# A minibinder on the FixG immunoglobulin-like domain

The surface this binder covers is built mostly of β-strands and their connecting loops, with aromatic and aliphatic side chains interspersed among arginines. It belongs to a FixG C-terminal immunoglobulin-like domain-containing protein from unclassified Chloroflexota.

Target sequence: MRWRVVNTGERPVQLLAAVLPHAGFHAAERTLDVGLGPGATSDLSLAVSFRAAPGDVVENPFLILSVETDGERWRVLARLRIVAGQNGEPRPETRLITTQRVGFSTEAV

Starting minibinder, 89 residues: GMSLEELEQRIIYLRSALLKAAEEGRSEEAEKILDKLQEAIREYERRDPGAEPEMESQRPEEESDGTTRLTLRYFLDGNSLTREPEFPQ

This is the structural model for those sequences.
Amino acid sequence: MRWRVVNTGERPVQLLAAVLPHAGFHAAERTLDVGLGPGATSDLSLAVSFRAAPGDVVENPFLILSVETDGERWRVLARLRIVAGQNGEPRPETRLITTQRVGFSTEAV
Amino acid sequence: GMSLEELEQRIIYLRSALLKAAEEGRSEEAEKILDKLQEAIREYERRDPGAEPEMESQRPEEESDGTTRLTLRYFLDGNSLTREPEFPQ
Repeated sequence: MRWRVVNTGERPVQLLAAVLPHAGFHAAERTLDVGLGPGATSDLSLAVSFRAAPGDVVENPFLILSVETDGERWRVLARLRIVAGQNGEPRPETRLITTQRVGFSTEAV
Repeated sequence: GMSLEELEQRIIYLRSALLKAAEEGRSEEAEKILDKLQEAIREYERRDPGAEPEMESQRPEEESDGTTRLTLRYFLDGNSLTREPEFPQ
């Protein structure tokens, strides 16, 4: 599984980690140590464990990407839907992407 | 109804609950929480359309060359990661 992350903001972003915790479409947490300046792009690849009969559907695995900007931690949650092809290969669809701040650190920014 | 501050606290709670459910692989629970979160965020935006960047209710930018952009501060709905097949057809 491969994603392209683009920082379209005006501040640097640090990519910290990525994980797919869903048992049916799983990737162990991978530490990322990638800085993205404004406008920069990085490709993200995860080795995914997927075992399904042809035509099986795995609803709502979440890719969880941990990021940091200006000392604040964020989570990007990409909601997926996976359809198994005739050879059991995963055919992913990204359904929704949600970005959320983590914790209750200072909100004065 | 709910004050704007109460609505913000509900959004914060739902974000924590969503993350926990997703991290634990509880995908059906995570989907239901996400629906509630999106509903709460839409109501917050309706009542305060100039909301601060920490509110996560923004649409992603779409590129015409097939590249999907992620604005890490403001995404809520849409494709924000670009995906390429790892298997040939």

All structures and changes in binding described here are computed, and none has been checked by experiment. Substitutions are always in the binder, and each mutant is made from and compared with the current lead, initially the starting design.

## The loops and the third strand

A22K/E54N/S80F, in helix 1 and two loops, is predicted to impair binding. Neither this mutant nor the starting design can be placed reliably on the target, so contacts offer no explanation. The starting design remains the lead.

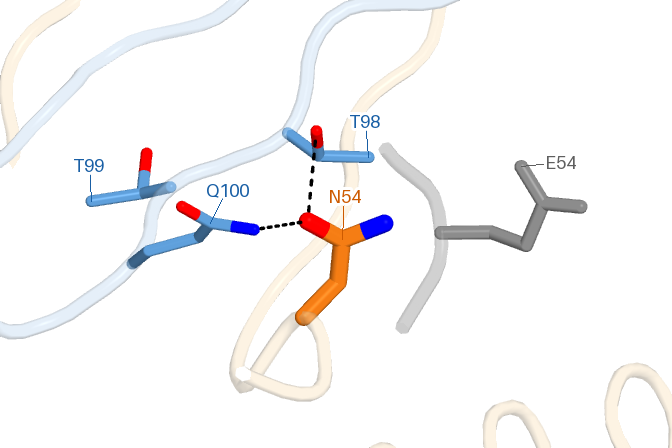
E54N near target T98, T99 and Q100, with the old binder overlaid on the new pose; old side chains are gray, new ones orange and target residues blue. Only one of the repeated predictions is pictured each time, with dashes for its possible hydrogen bonds; the description keeps to bonds found in a majority of the models.

E31G/F75L/L76V is predicted to improve binding and becomes the current lead. A defined pose emerges, with loop residue L75 against target V13, V67, W74 and T99, a largely nonpolar patch suited to leucine. G31 in helix 2 only grazes target N60, F62 and R79, and V76 makes no lasting contact. Any of the three could be responsible.

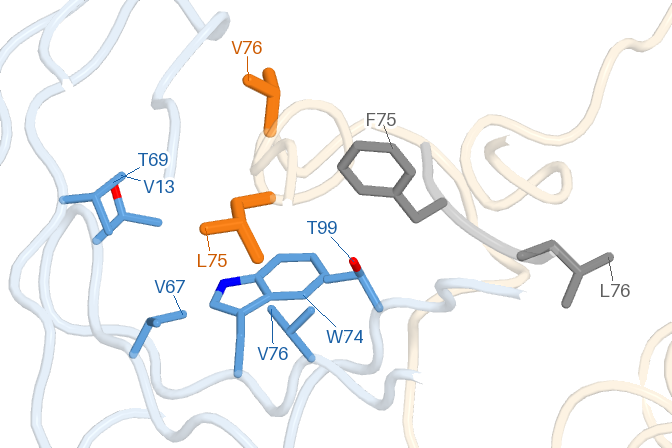
F75L/L76V with target V13, V67, T69, W74, V76 and T99.

Y74I, in strand 3, is predicted to stabilize the complex and is kept. The tyrosine only brushes target W74 and T99. In a shifted pose, isoleucine packs against target V5 and V76, while its backbone hydrogen-bonds to target V6 and T8. A β-branched hydrophobic residue plausibly favors this strand pairing, outweighing the loss of binder D65's salt bridge to target R2.

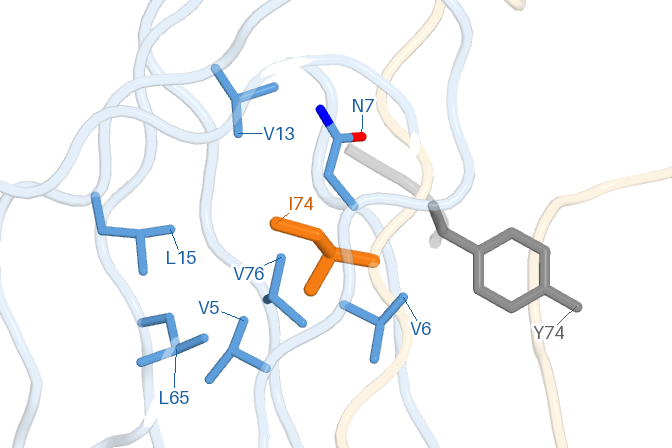
Y74I among target V5, V6, N7, V13, L15, L65 and V76.

## The helices, the first strand and nearby loops

With R15K/L34F/M55F, predicted binding is stronger, and all three carry forward. K15 in helix 1 rests on target F104, whereas arginine only skims target Q100. F34 in helix 2 keeps leucine's contacts with target F62 and R79 and adds T98, while F55 in strand 1 retains target T98 and adds Q100. The rings may cover this surface more fully, though their contributions are not isolated.

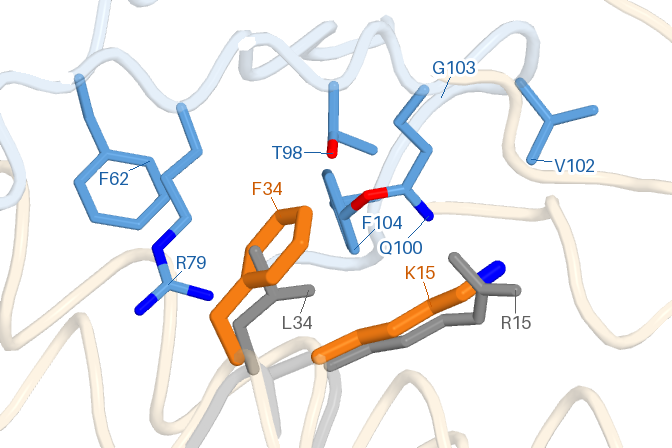
L34F and R15K with target F62, R79, T98, Q100 and F104.

K15F/E54P/F55Y is predicted to bind worse and is dropped. The pose shifts, F15 trades target F104 for R75, L77 and Q100, and Y55 loses target T98. In the loop, E54's hydrogen bonds to target Q100 and the R101 backbone disappear. Proline has neither a polar side chain nor a backbone NH, which may explain part of the cost.

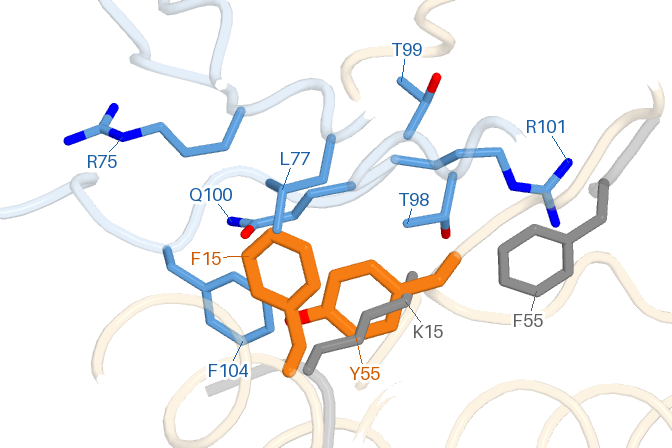
K15F and F55Y with target R75, L77, T98, Q100 and F104.

I12L/S57Y/D77A/E84W is predicted to bind better and becomes the current lead. In strand 1, Y57 lies against target R95 and I97, where serine makes only glancing contact with I97 and T98. L12, A77 and W84 have no persistent partners, and E84's packing on target F104 and T106 is gone. The tyrosine is a tempting explanation, but it is never tested alone.

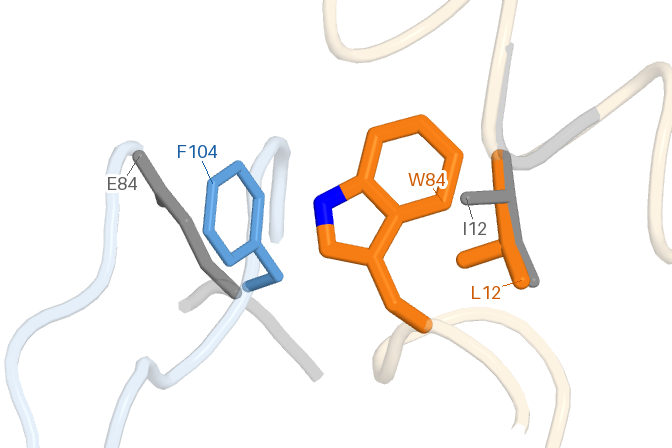
E84W and I12L, shown with target F104.

E23Y/E56L/D65E/W84V is predicted to destabilize the complex, so the lead stays. Y23 in helix 1 still packs on target I64 but replaces a salt bridge to target R75 with packing and a hydrogen bond. Loop residue E65 loses aspartate's salt bridge to target R2, present again in the current lead. Backbone pairing at position 56 moves from target T98 to I97, and V84 gains target V102. The lost charge pairs may outweigh the new packing.

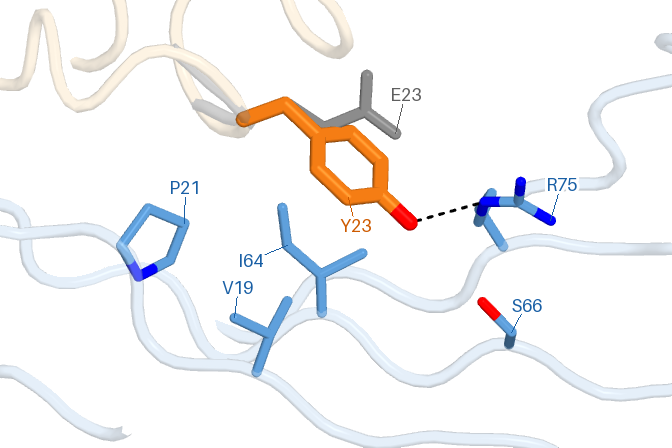
E23Y beside target V19, P21, I64, S66 and R75.

T82S leaves predicted binding essentially unchanged and is not adopted. Removing the methyl group loosens this loop residue's contact with target W74, but binder A77 now packs on that tryptophan, perhaps compensating.

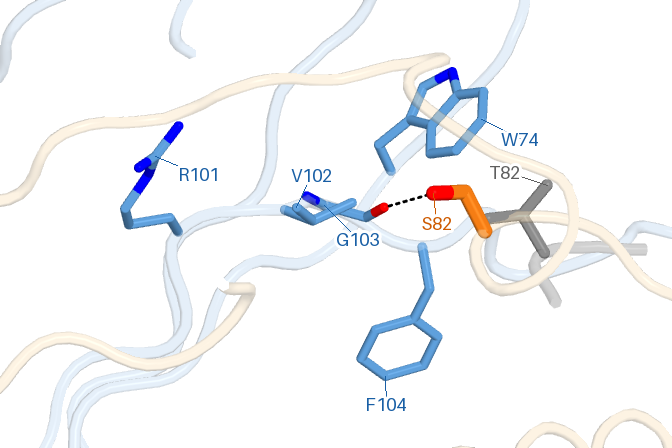
T82S with target W74 and R101 through F104.

## The paired strands and the helical face

T68P/L72P/L81F is predicted to impair binding severely and is discarded. In the lead, strand 3 residue T68 pairs with the backbone of target R2, while L72 pairs with target R4 and V6 and packs on W3 and T98. These bonds vanish in a different pose that puts P72 against target V67, T69 and W74. Position 81 stays out of contact. The prolines probably disrupt the shared sheet.

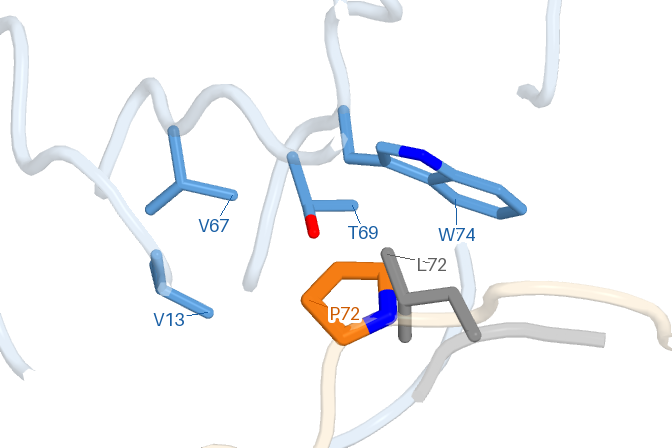
L72P with target V13, V67, T69 and W74.

A22Y is predicted to bind far worse, and alanine stays. In helix 1, A22 sits against target F62. Tyrosine keeps that contact, reaches target P21 and hydrogen-bonds to the target N60 backbone, yet binder L19 and E23 lose target I64, and binder A30 loses F62. The ring seems to wedge the helices away from a surface that a methyl group fits closely.

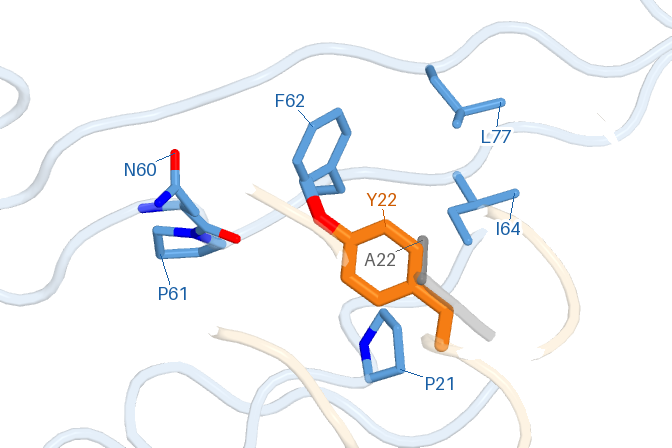
A22Y among target P21, N60, P61, F62, I64 and L77.

For E28D/P53H/L72K/R83K, predicted binding is much weaker, and the lead is retained. The pose shifts, and K72 merely grazes target T8, without leucine's packing or backbone pairing. K83 loses arginine's salt bridge to target E72, while contacts at positions 28 and 53 change little. Lysine has a backbone NH, so any harm at position 72 more likely comes from putting a charge where leucine packs.

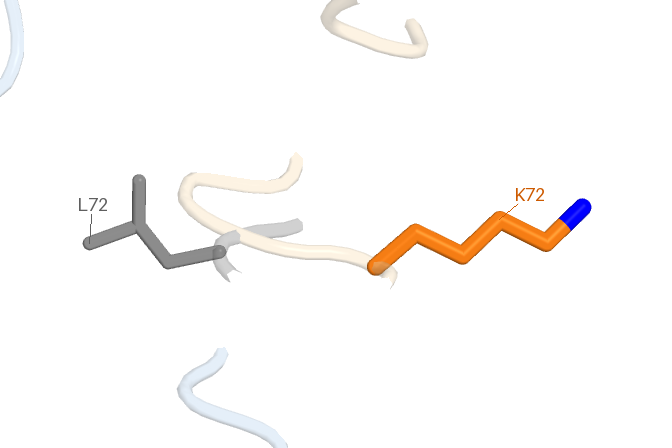
L72K, with no target residue near enough to draw.

Q38I/L72P/G78E is predicted to destabilize the complex greatly and is set aside. P72 again loses the pairing with target R4 and V6 as the pose shifts. I38 in helix 2 gives up only faint contacts with target R79 and I97, and loop residue E78 a faint one with W74, making proline the likeliest cause.

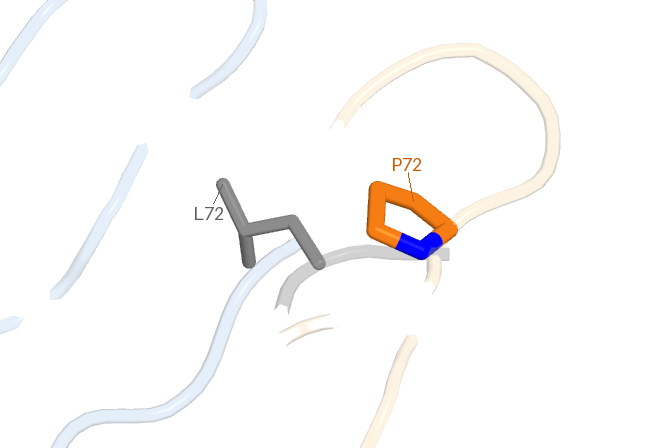
L72P, with the old binder overlaid on the new pose and no target residue in drawing range.

F55E is predicted to impair binding, so phenylalanine remains. In the current lead its ring lies on target T99, whereas glutamate finds no stable partner. Binder T68's backbone bond to target R2 and binder R83's salt bridge to target E72 also disappear. Nonpolar packing here may help seat the wider interface.

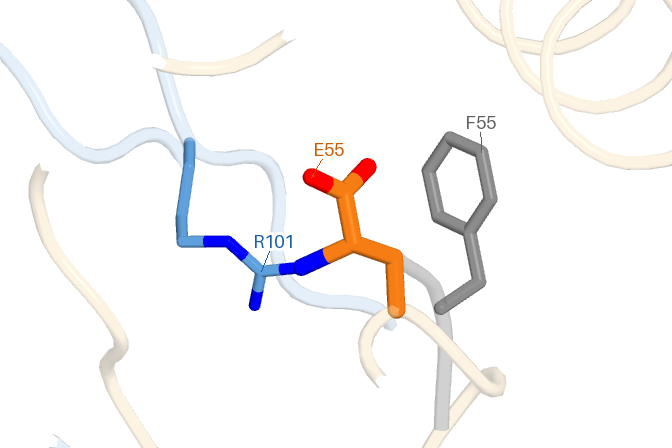
F55E, shown with target R101.

With E52I, predicted binding is weaker, and the substitution is not kept. Neither side chain at this loop position holds a target contact. The same T68 and R83 interactions are lost, while binder T67 gains a hydrogen bond to target R2. Local contacts do not explain the outcome.

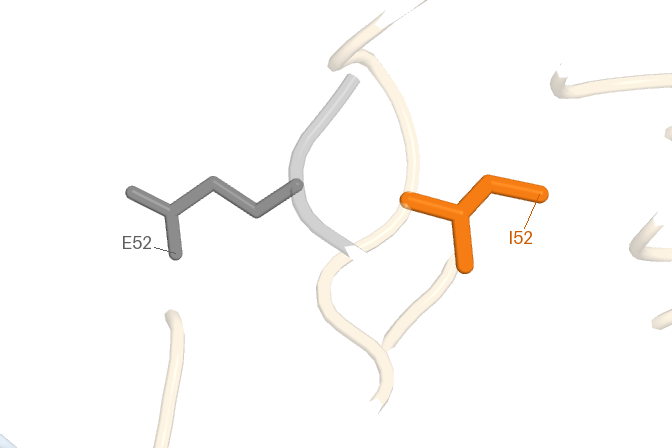
E52I, with no target residue close enough to show.

Q58N/L72P/T82S is predicted to bind much worse, leaving the lead in place. In a shifted pose, N58 loses glutamine's packing and backbone bond with target L96, P72 disengages, and S82 leaves target W74. Since T82S alone is about neutral, suspicion falls on the two strand substitutions.

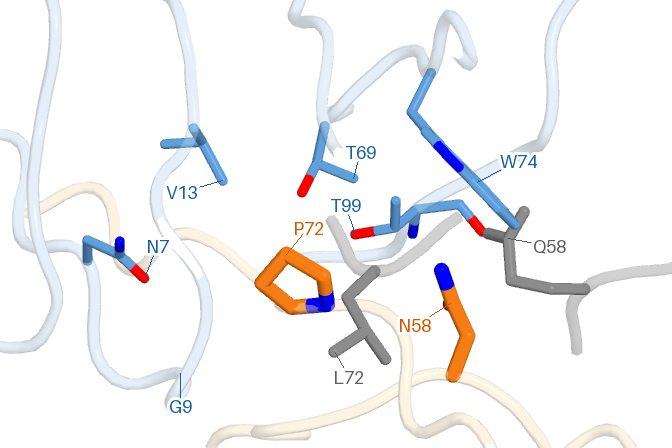
L72P and Q58N with target N7, G9, V13, T69, W74 and T99.

L72P/G78E/T82S gives far weaker predicted binding and is rejected. The pose shifts, none of the three residues holds a target contact, and binder T68 loses its pairing with target R2. Every mutant containing L72P fares similarly, which implicates the proline without isolating it.

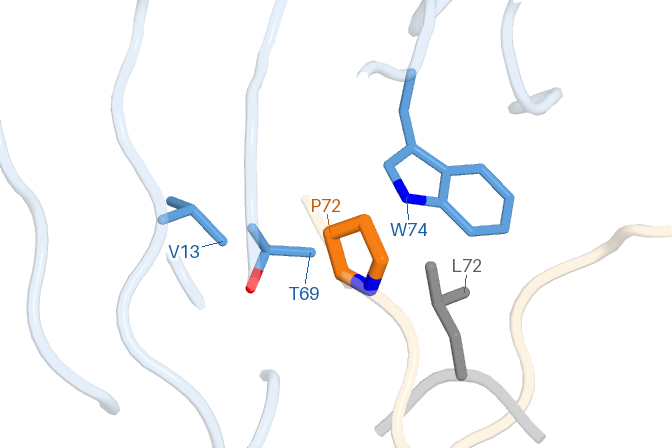
L72P with target V13, T69 and W74.

L18M/D35T/R69W is predicted to destabilize the complex and is not carried forward. M18 in helix 1 keeps target F62 but loses L77, and T35 in helix 2 loses the salt bridge to target R79. In strand 3, W69 packs on target R2, W3, R4 and D43, removing arginine's like-charge approach to R2 and R4 but also its salt bridge to D43. That relief apparently does not cover the combined losses.

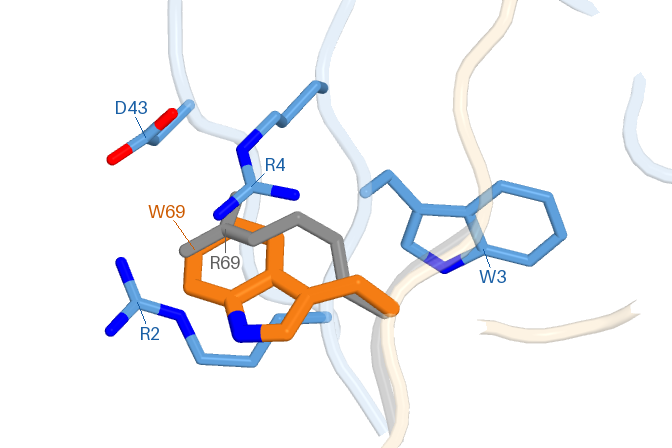
R69W against target R2, W3, R4 and D43.

## The interface as a whole

The best design carries I12L/R15K/E31G/L34F/M55F/S57Y/Y74I/F75L/L76V/D77A/E84W. It is predicted to bind far better than the start, with a confidently modelled interface.

Final sequence: GMSLEELEQRILYLKSALLKAAEEGRSEEAGKIFDKLQEAIREYERRDPGAEPEFEYQRPEEESDGTTRLTLRILVAGNSLTRWPEFPQ

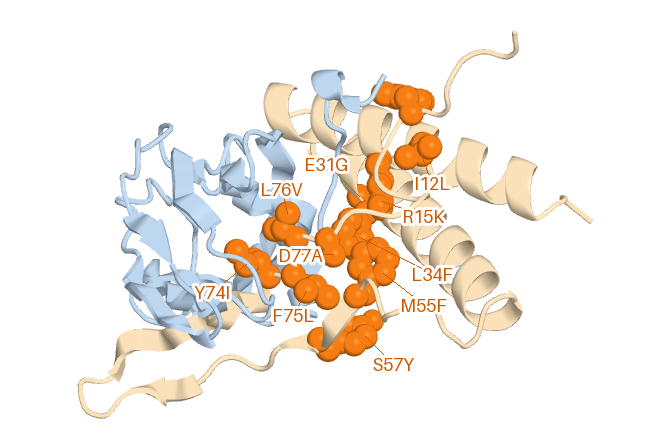
The final complex, with the target pale blue, the binder pale orange and side chains that differ from the start as orange spheres.

The predictions favor a binder that pairs with two stretches of target backbone. Binder T68, L70, L72 and I74 run along target R2 to T8, while binder E56 and Q58 pair with target T98 and L96. Strand 3 is best served by aliphatic side chains at 70, 72 and 74, with the clearest evidence for isoleucine at 74. On strand 1, the favored design lays aromatic F55 and Y57 over target T99, R95 and I97.

On the helices, the models favor nonpolar L18, L19 and F34 around target F62, I64 and L77, with small alanines at 22 and 30 allowing a close approach. Acidic binder residues complement the target's arginines: E23 meets R75, D35 meets R79, and E63 and D65 meet R2. Binder R83 pairs with target E72.

The predictions argue against proline in strand 3, charge at 55 or 72, a bulky ring at 22, and trading away salt bridges. A side chain that gains contacts can still weaken predicted binding when its neighbors lose theirs.